# Mutating a minibinder against acireductone dioxygenase

The target was a bacterial acireductone dioxygenase.

Target sequence: MKGSRVNLKDAFEKVTFLEDRTPEHSLSGEGEDAFATLSEYRDGGVFIAHYEGKSEWERHPGDELVHVLEGQTTIFLLNGDDETLISLSAGELVVVPENVWHRFDTPSGVKVMTVTPQPTEHSIERPDN

Starting binder sequence: SKTVEELMEEVERTMEETGDLEEVKRITKEILEKVGDDEELKKKLNKLLNKVFKFFENEIPSI

Here is the predicted structure of the unmutated complex.
């Protein structure tokens, strides 16, 4: 909620750790408790997640801030036929550029916060150019 | 009981006729429990789920 303080430690205590996240299960309703919206922000929001596994491909209509608070994830940024890999550990962040397709691979677990413009476009399969 | 293919048809009908995302989620969970290791069905399912994502893009934030 805008204008109200959020304590991230407390917020993460309220979400569940999702194991074995897969792209396909994103639409099953399972694991939704691992994700929370903390506030509106412009045309999007401030989000957190606590999970292990693999996300589907996503892109957003503006830049996304990705900040890792605990654990590690690897983000794959799509550049034509190539992928750029960025490893993020606790205390690190990256800005995912507007309209760049990306996915996350999180083999052991991550607590992540994002500032993400919406709507998000999703793809199970690697998207075409 | 319904086949995976029949359940996938129900997902398409639900999108087109009602736009009920929660019903789509319930059916998708049943599909995932039944699809097993059939690679041809998995390919069909992935194409369907991409359509679902596009149809509901304003309702499904993800990170």
């Amino acid at each position: 909620m805008k204008g109200s303080r959020v304590n991230l430690k407390d917020a993460f205590e309220k979400v569940t750790f999702l194991e074995d996240r897969t792209p396909e299960h994103s639409l099953s309703g399972e694991g939704e408790d691992a994700f929370a919206t903390l506030s509106e922000y412009r045309d999007g929001g401030v989000f957190i997640a606590h999970y292990e596994g693999k996300s589907e491909w996503e892109r957003h209509p503006g830049d996304e801030l990705v900040h890792v608070l605990e654990g590690q994830t690897t983000i794959f940024l799509l550049n034509g036929d190539d992928e750029t890999l960025i490893s993020l550990s606790a205390g690190e962040l990256v800005v995912v550029p507007e309209n760049v397709w990306h996915r996350f691979d999180t083999p052991s677990g991550v607590k992540v916060m994002t500032v993400t413009p919406q709507p998000t476009e999703h793809s199970i399969e690697r998207p075409d150019n | 009981s319904k086949t995976v293919e029949e359940l996938m048809e129900e997902v398409e009908r639900t999108m087109e006729e009602t736009g009920d995302l929660e019903e789509v989620k319930r059916i998708t969970k049943e599909i995932l429990e039944k699809v097993g290791d059939d690679e041809e069905l998995k390919k069909k399912l992935n194409k369907l789920l991409n359509k679902v994502f596009k149809f509901f893009e304003n309702e499904i934030p993800s990170i």

All structures and effects on binding described here came from computational prediction, not from experiments at the bench.

## Step 1: arginine in place of Lys42

The binder's Lys42, in helix 3, had no persistent contact with the target. Arginine there was predicted to be neutral, and the starting design remained the current lead. The new side chain only grazed the target's Glu24, probably too lightly for the opposite charges to matter.

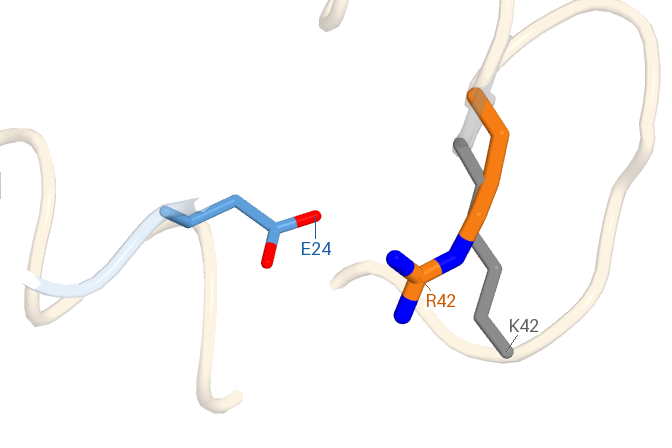
Arginine in place of binder Lys42 near target Glu24, with the old side chain gray, the new one orange and target residues blue. Here and below, any dashes link polar atoms that lie close in one sampled model; some don't hold up in repeat predictions, and the text doesn't count them.

## Step 2: methionine in place of Lys25

In helix 2, the binder's Lys25 lay along the target's Leu27, Ser28 and Gly29 and formed a salt bridge with its Glu32. The mutation was predicted to be deleterious and was dropped. Methionine kept the Leu27 and Ser28 contacts but lost the others, and the binder's Leu32 and Asn50 also lost some packing. It seemed that a greasy chain could stand in for lysine's stem but not its charged tip.

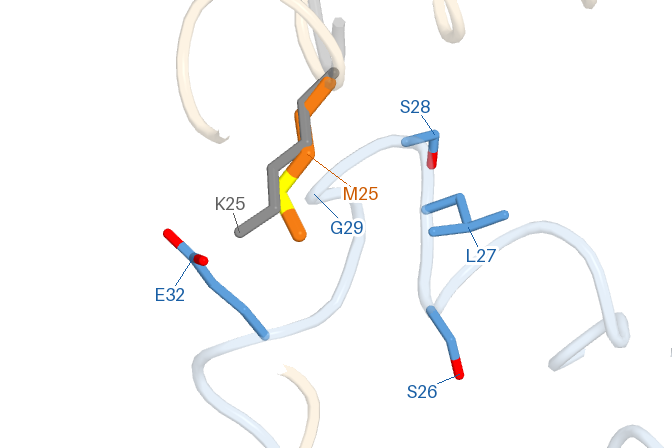
Methionine in place of binder Lys25, with target residues Ser26 to Gly29 and Glu32.

## Step 3: proline in place of Val24 and arginine in place of Asn58

The binder's Val24, in helix 2, brushed the target's Leu27, while its loop residue Asn58 brushed the target's Pro119. Predicted to be strongly deleterious, the pair was discarded. The binder could no longer be placed reliably on the target. Proline interrupts helical hydrogen bonding and was the natural suspect, but neither mutation was tested alone.

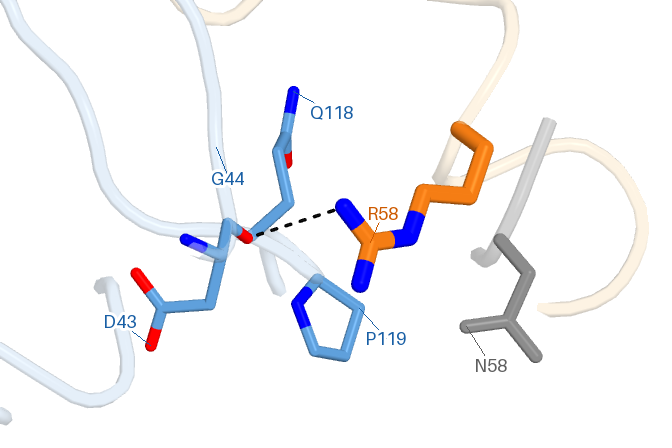
Arginine in place of binder Asn58, with target Asp43, Gly44, Gln118 and Pro119.

## Step 4: tyrosine in place of Leu49

From helix 3, the binder's Leu49 nestled against the target's Glu24, Leu27 and Ile124. Tyrosine was predicted to be severely deleterious, so leucine stayed. No trustworthy binding mode emerged, perhaps because a rigid ring with a polar tip could not fit where leucine had joined two separate stretches of the target.

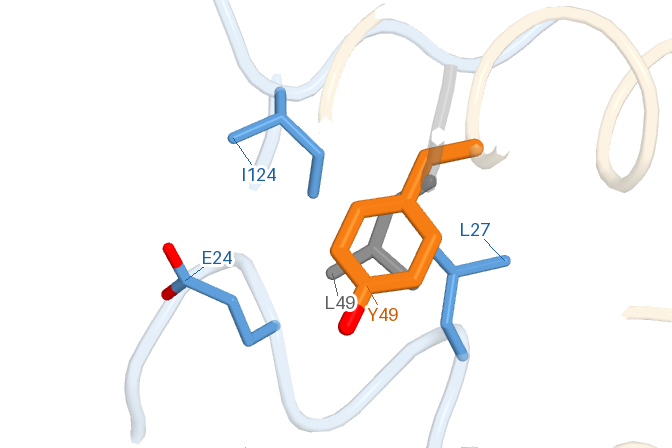
Tyrosine in place of binder Leu49, with target Glu24, Leu27 and Ile124.

## Step 5: leucine in place of Thr28

The binder's Thr28, in helix 2, rested on the target's Leu27 and Ser28. This mutation was predicted to be deleterious and was not kept. Leucine touched only Leu27, and packing was lost between binder Lys29 and target Glu30, and between binder Asn50 and target Ile124. Leucine branches farther from the backbone than threonine and may have nudged the helix aside.

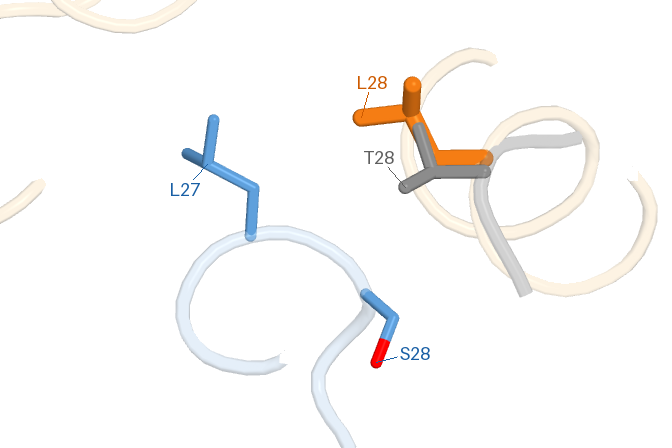
Leucine in place of binder Thr28, with target Leu27 and Ser28.

## Step 6: tyrosine in place of Thr28

The same binder threonine, lying against the target's Leu27 and Ser28, next became tyrosine. The effect was predicted to be strongly deleterious, and the current lead stood. The complex had no dependable arrangement, which suggested too little room here for an aromatic ring.

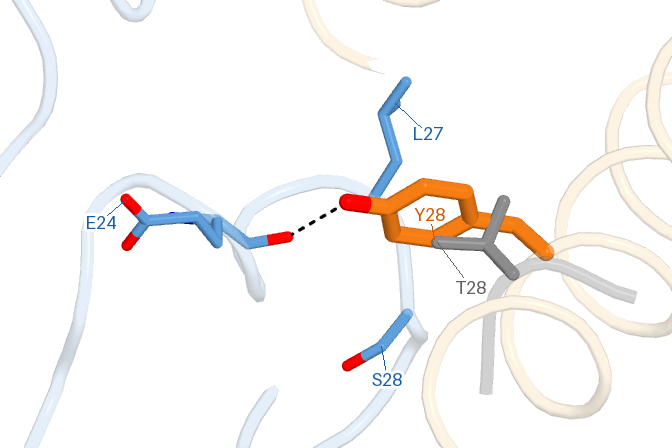
Tyrosine in place of binder Thr28, with target Glu24, Leu27 and Ser28.

## Step 7: methionine in place of Lys29

The binder's Lys29, also in helix 2, leaned on the target's Glu30. Methionine was predicted to be deleterious, and lysine was retained. The new residue still met Glu30 and also reached the target's Ser28, so the contacts alone did not explain the result. A positive charge may have helped beside this acidic loop even without a salt bridge.

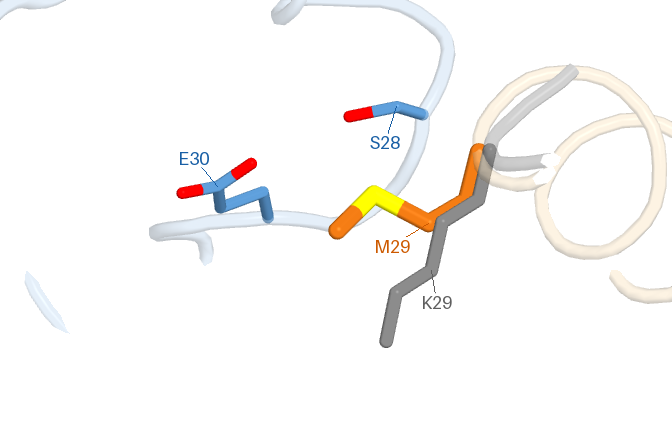
Methionine in place of binder Lys29, with target Ser28 and Glu30.

## Step 8: histidine in place of Asn46

In helix 3, the binder's Asn46 sat against the target's Ile124 and Glu125. Histidine was predicted to be beneficial, and this design became the current lead. It preserved both contacts and also reached the target's Glu24, packing against it and forming a hydrogen bond. The ring probably suited the site by offering both a flat surface and polar nitrogens between the glutamates.

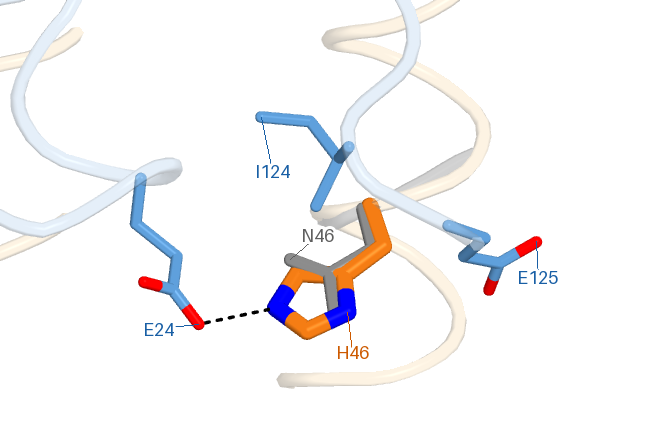
Histidine in place of binder Asn46, with target Glu24, Ile124 and Glu125.

## Step 9: arginine in place of Lys25

The binder's Lys25 still spanned the target's Leu27 to Gly29 and paired with its Glu32. Arginine was predicted to be strongly deleterious and was set aside. It touched only the target's Ser28, with no salt bridge, and the binder's Leu32, His46 and Ser62 each lost packing. Taken with the methionine result, this suggested that the site needed lysine's slender shape as well as its charge.

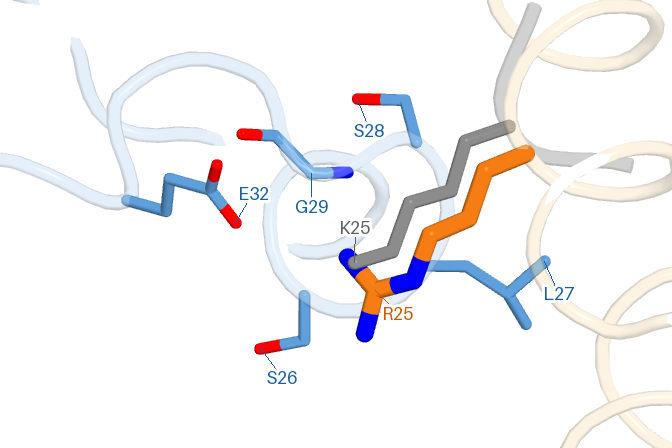
Arginine in place of binder Lys25, with target residues Ser26 to Gly29 and Glu32.

## Step 10: glycine in place of Leu32 and valine in place of Ile63

The binder's Leu32, in helix 2, covered the target's Glu24 and His25. Its C-terminal Ile63 lay against the target's Phe35, Phe47 and Ala49, with a backbone hydrogen bond to Glu58. Together the mutations were predicted to be severely deleterious, and neither was kept. The binder's position became uncertain. Both removed hydrophobic surface, and glycine may also have loosened the helix, but their effects could not be separated.

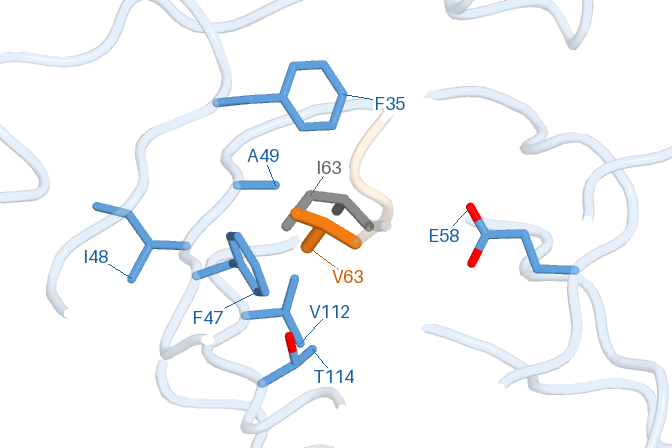
Valine in place of binder Ile63, with target residues including Phe35, Phe47, Ala49 and Glu58.

## Step 11: arginine in place of Thr28 and methionine in place of Ile63

This step altered the binder's Thr28, beside the target's Leu27 and Ser28, and its Ile63, against the target's Phe35, Phe47 and Ala49. The combination was predicted to be strongly deleterious and was abandoned. No convincing complex resulted. Arginine might have crowded the site as tyrosine seemed to, so methionine could not be judged on its own.

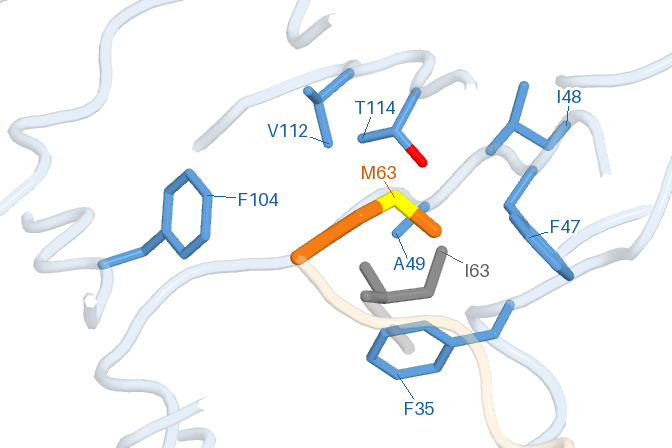
Methionine in place of binder Ile63, with target residues including Phe35, Phe47, Ala49 and Phe104.

## Step 12: serine in place of Asn50

The binder's Asn50, in helix 3, hydrogen-bonded to the backbone of the target's Ile124. Serine was predicted to be deleterious, leaving the current lead unchanged. The bond survived, although the binder's distant Ser62 lost its packing against the target's Thr116. The shorter side chain may have required a small shift of the binder, but the contacts gave no clear explanation.

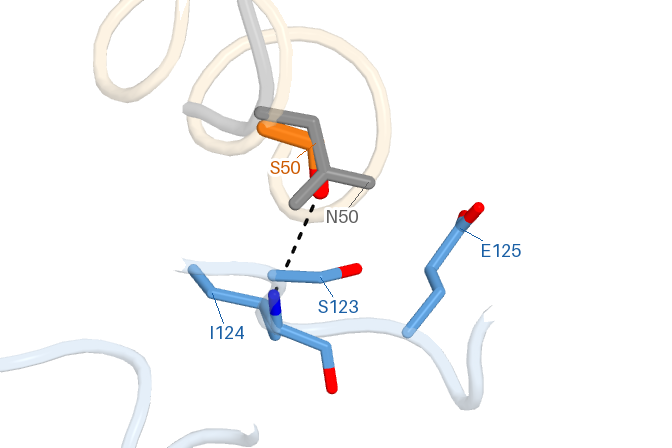
Serine in place of binder Asn50, with target Ser123, Ile124 and Glu125.

## Step 13: isoleucine in place of Thr28 and glycine in place of Ser62

The binder's Thr28 touched the target's Leu27 and Ser28. In the binder's tail, Ser62 hydrogen-bonded to the target's Glu58 and Glu64 and lay against its Thr116 and Thr120. The pair was predicted to be beneficial, and both mutations entered the current lead.

Ile28 contacted only the target's Leu27, while Gly62 traded serine's contacts for a backbone hydrogen bond to the target's Thr120. The binder's Glu22 also came near the target's like-charged Glu32. Isoleucine shares threonine's branching next to the backbone, which leucine lacks, and glycine may have let the tail settle differently. Neither could be credited alone.

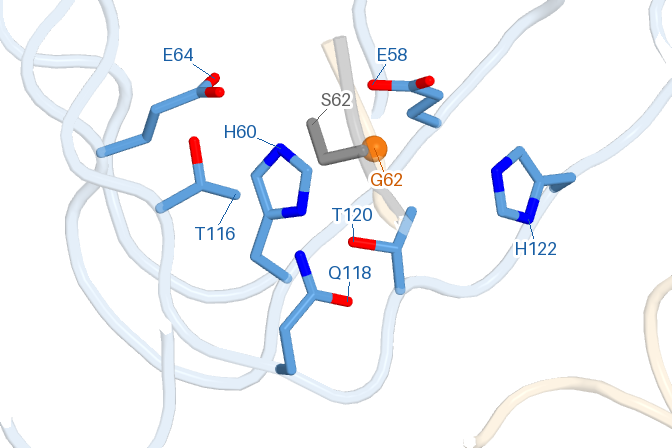
Glycine in place of binder Ser62, with target residues including Glu58, Glu64, Thr116 and Thr120.

## Step 14: isoleucine in place of Glu57

In the loop after helix 3, the binder's Glu57 rested on the target's Pro119. Isoleucine was predicted to be beneficial and was carried into the current lead. It contacted both Pro119 and Thr120, and the binder's Gly62 gained a backbone hydrogen bond to the target's Gln118. Packing was lost between binder Phe53 and target Ser26, and between binder Ile63 and target Ala49. A branched hydrocarbon probably matched the proline ring better than an acid did.

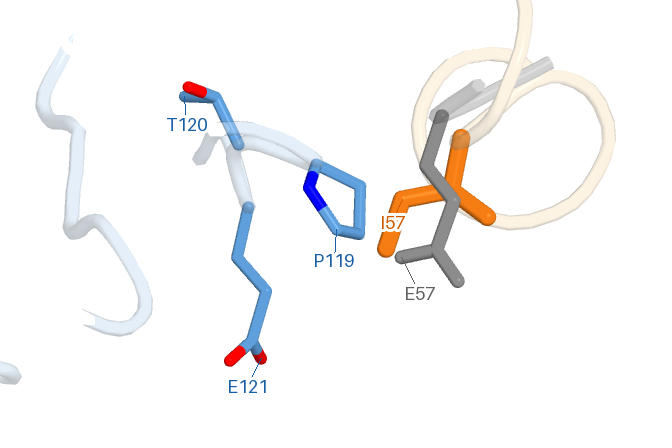
Isoleucine in place of binder Glu57, with target Pro119, Thr120 and Glu121.

## Step 15: phenylalanine in place of Ile57

The binder's new Ile57 lay across the target's Pro119 and Thr120. Phenylalanine was predicted to be deleterious, so isoleucine remained. The ring kept Pro119 but exchanged Thr120 for the target's charged Glu121. Although the binder's Ile28 and Ile60 gained contacts, this patch apparently preferred a compact hydrophobic group.

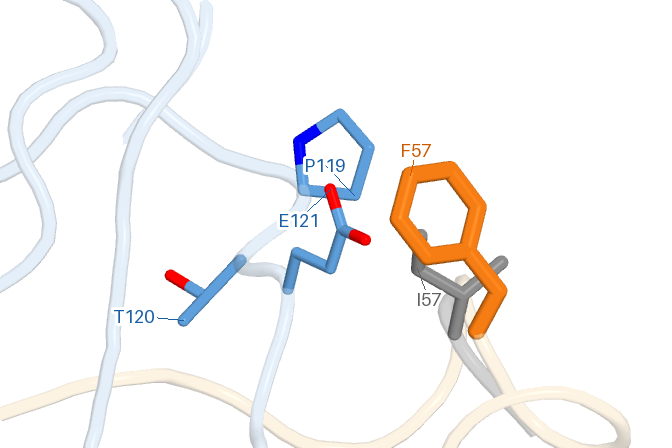
Phenylalanine in place of binder Ile57, with target Pro119, Thr120 and Glu121.

## Step 16: glutamine in place of His46

By now the binder's His46 hydrogen-bonded to the target's Glu24 and Glu125 and packed against both, as well as Ile124. The mutation was predicted to be deleterious and was not adopted. Glutamine kept the Glu24 bond and the Ile124 contact but lost the rest, despite gains at the binder's Ile60 and Ile63. Histidine's advantage over both amides probably lay in engaging the two glutamates at once.

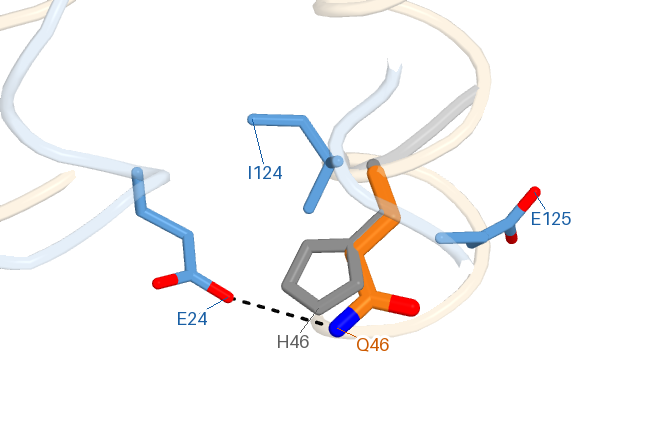
Glutamine in place of binder His46, with target Glu24, Ile124 and Glu125.

## Step 17: glutamate in place of Pro61

In the binder's tail, Pro61 sat against the target's Phe47. Glutamate was predicted to be strongly deleterious, and proline stayed. The new residue still touched Phe47, reached the target's Gln118 and hydrogen-bonded to its Thr37. Elsewhere some contacts formed, while the binder's Lys25, Leu32 and His46 each lost packing. Replacing a rigid, nonpolar ring with a flexible acid may have unsettled the tail and shifted the whole binder.

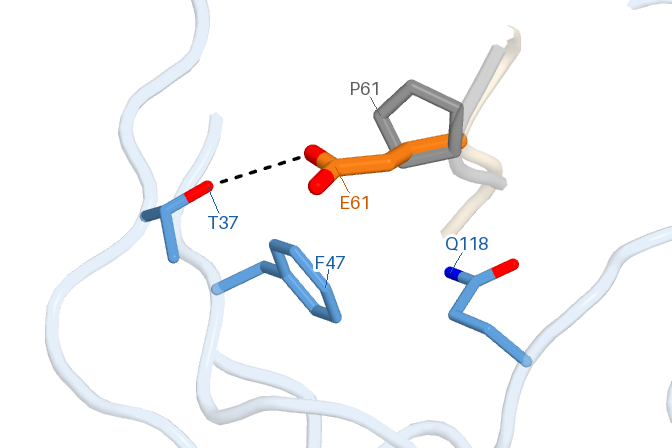
Glutamate in place of binder Pro61, with target Thr37, Phe47 and Gln118.

## What this target wanted from a binder

The best design was the one from step 14, carrying Ile28, His46, Ile57 and Gly62. It was predicted to be far better than the start, with a confidently modelled interface.

Final binder sequence: SKTVEELMEEVERTMEETGDLEEVKRIIKEILEKVGDDEELKKKLHKLLNKVFKFFINEIPGI

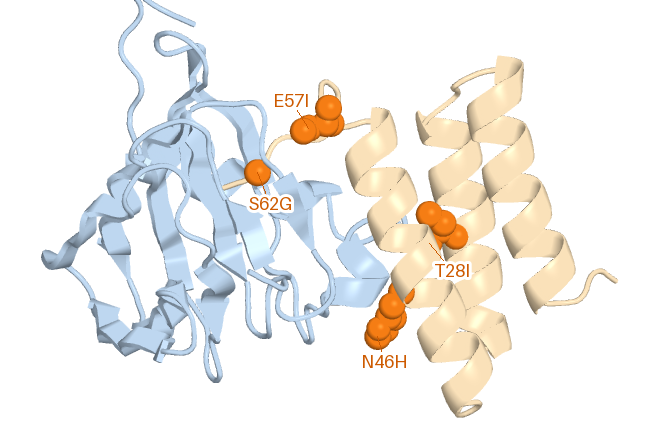
The final complex, with the target pale blue, the binder pale orange and side chains that differ from the start as orange spheres.

The predictions favored a closely fitted hydrophobic cluster around the target's Leu27, supplied by the binder's Ile28, Leu49, Val52, Phe53 and Ile60, with Leu49 and Phe53 also reaching the target's Ile124. Nearby, the binder's Leu32 covered the target's Glu24 and His25. Of these binder positions, 52, 53 and 60 were never varied.

Around that cluster, the predictions favored particular polar side chains on the binder: lysine at 25 and 29 beside the target's Glu32 and Glu30, histidine at 46 between its Glu24 and Glu125, and asparagine at 50 against its Ile124 backbone. In the binder's tail, they favored a compact hydrophobe at 57 on the target's Pro119 and Thr120, and proline at 61 on its Phe47. The binder's Gly62 made backbone hydrogen bonds and its Ile63 lay against the target's Phe35 and Phe47, though these positions were only varied in paired mutations.

The binder changes that the predictions advised against were aromatic rings at 28, 49 or 57, leucine at 28, uncharged methionine at 25 or 29, and an acid at 61. Even conservative swaps, such as arginine at 25, glutamine at 46 and serine at 50, were disfavored, suggesting that shape and reach mattered as much as chemical class.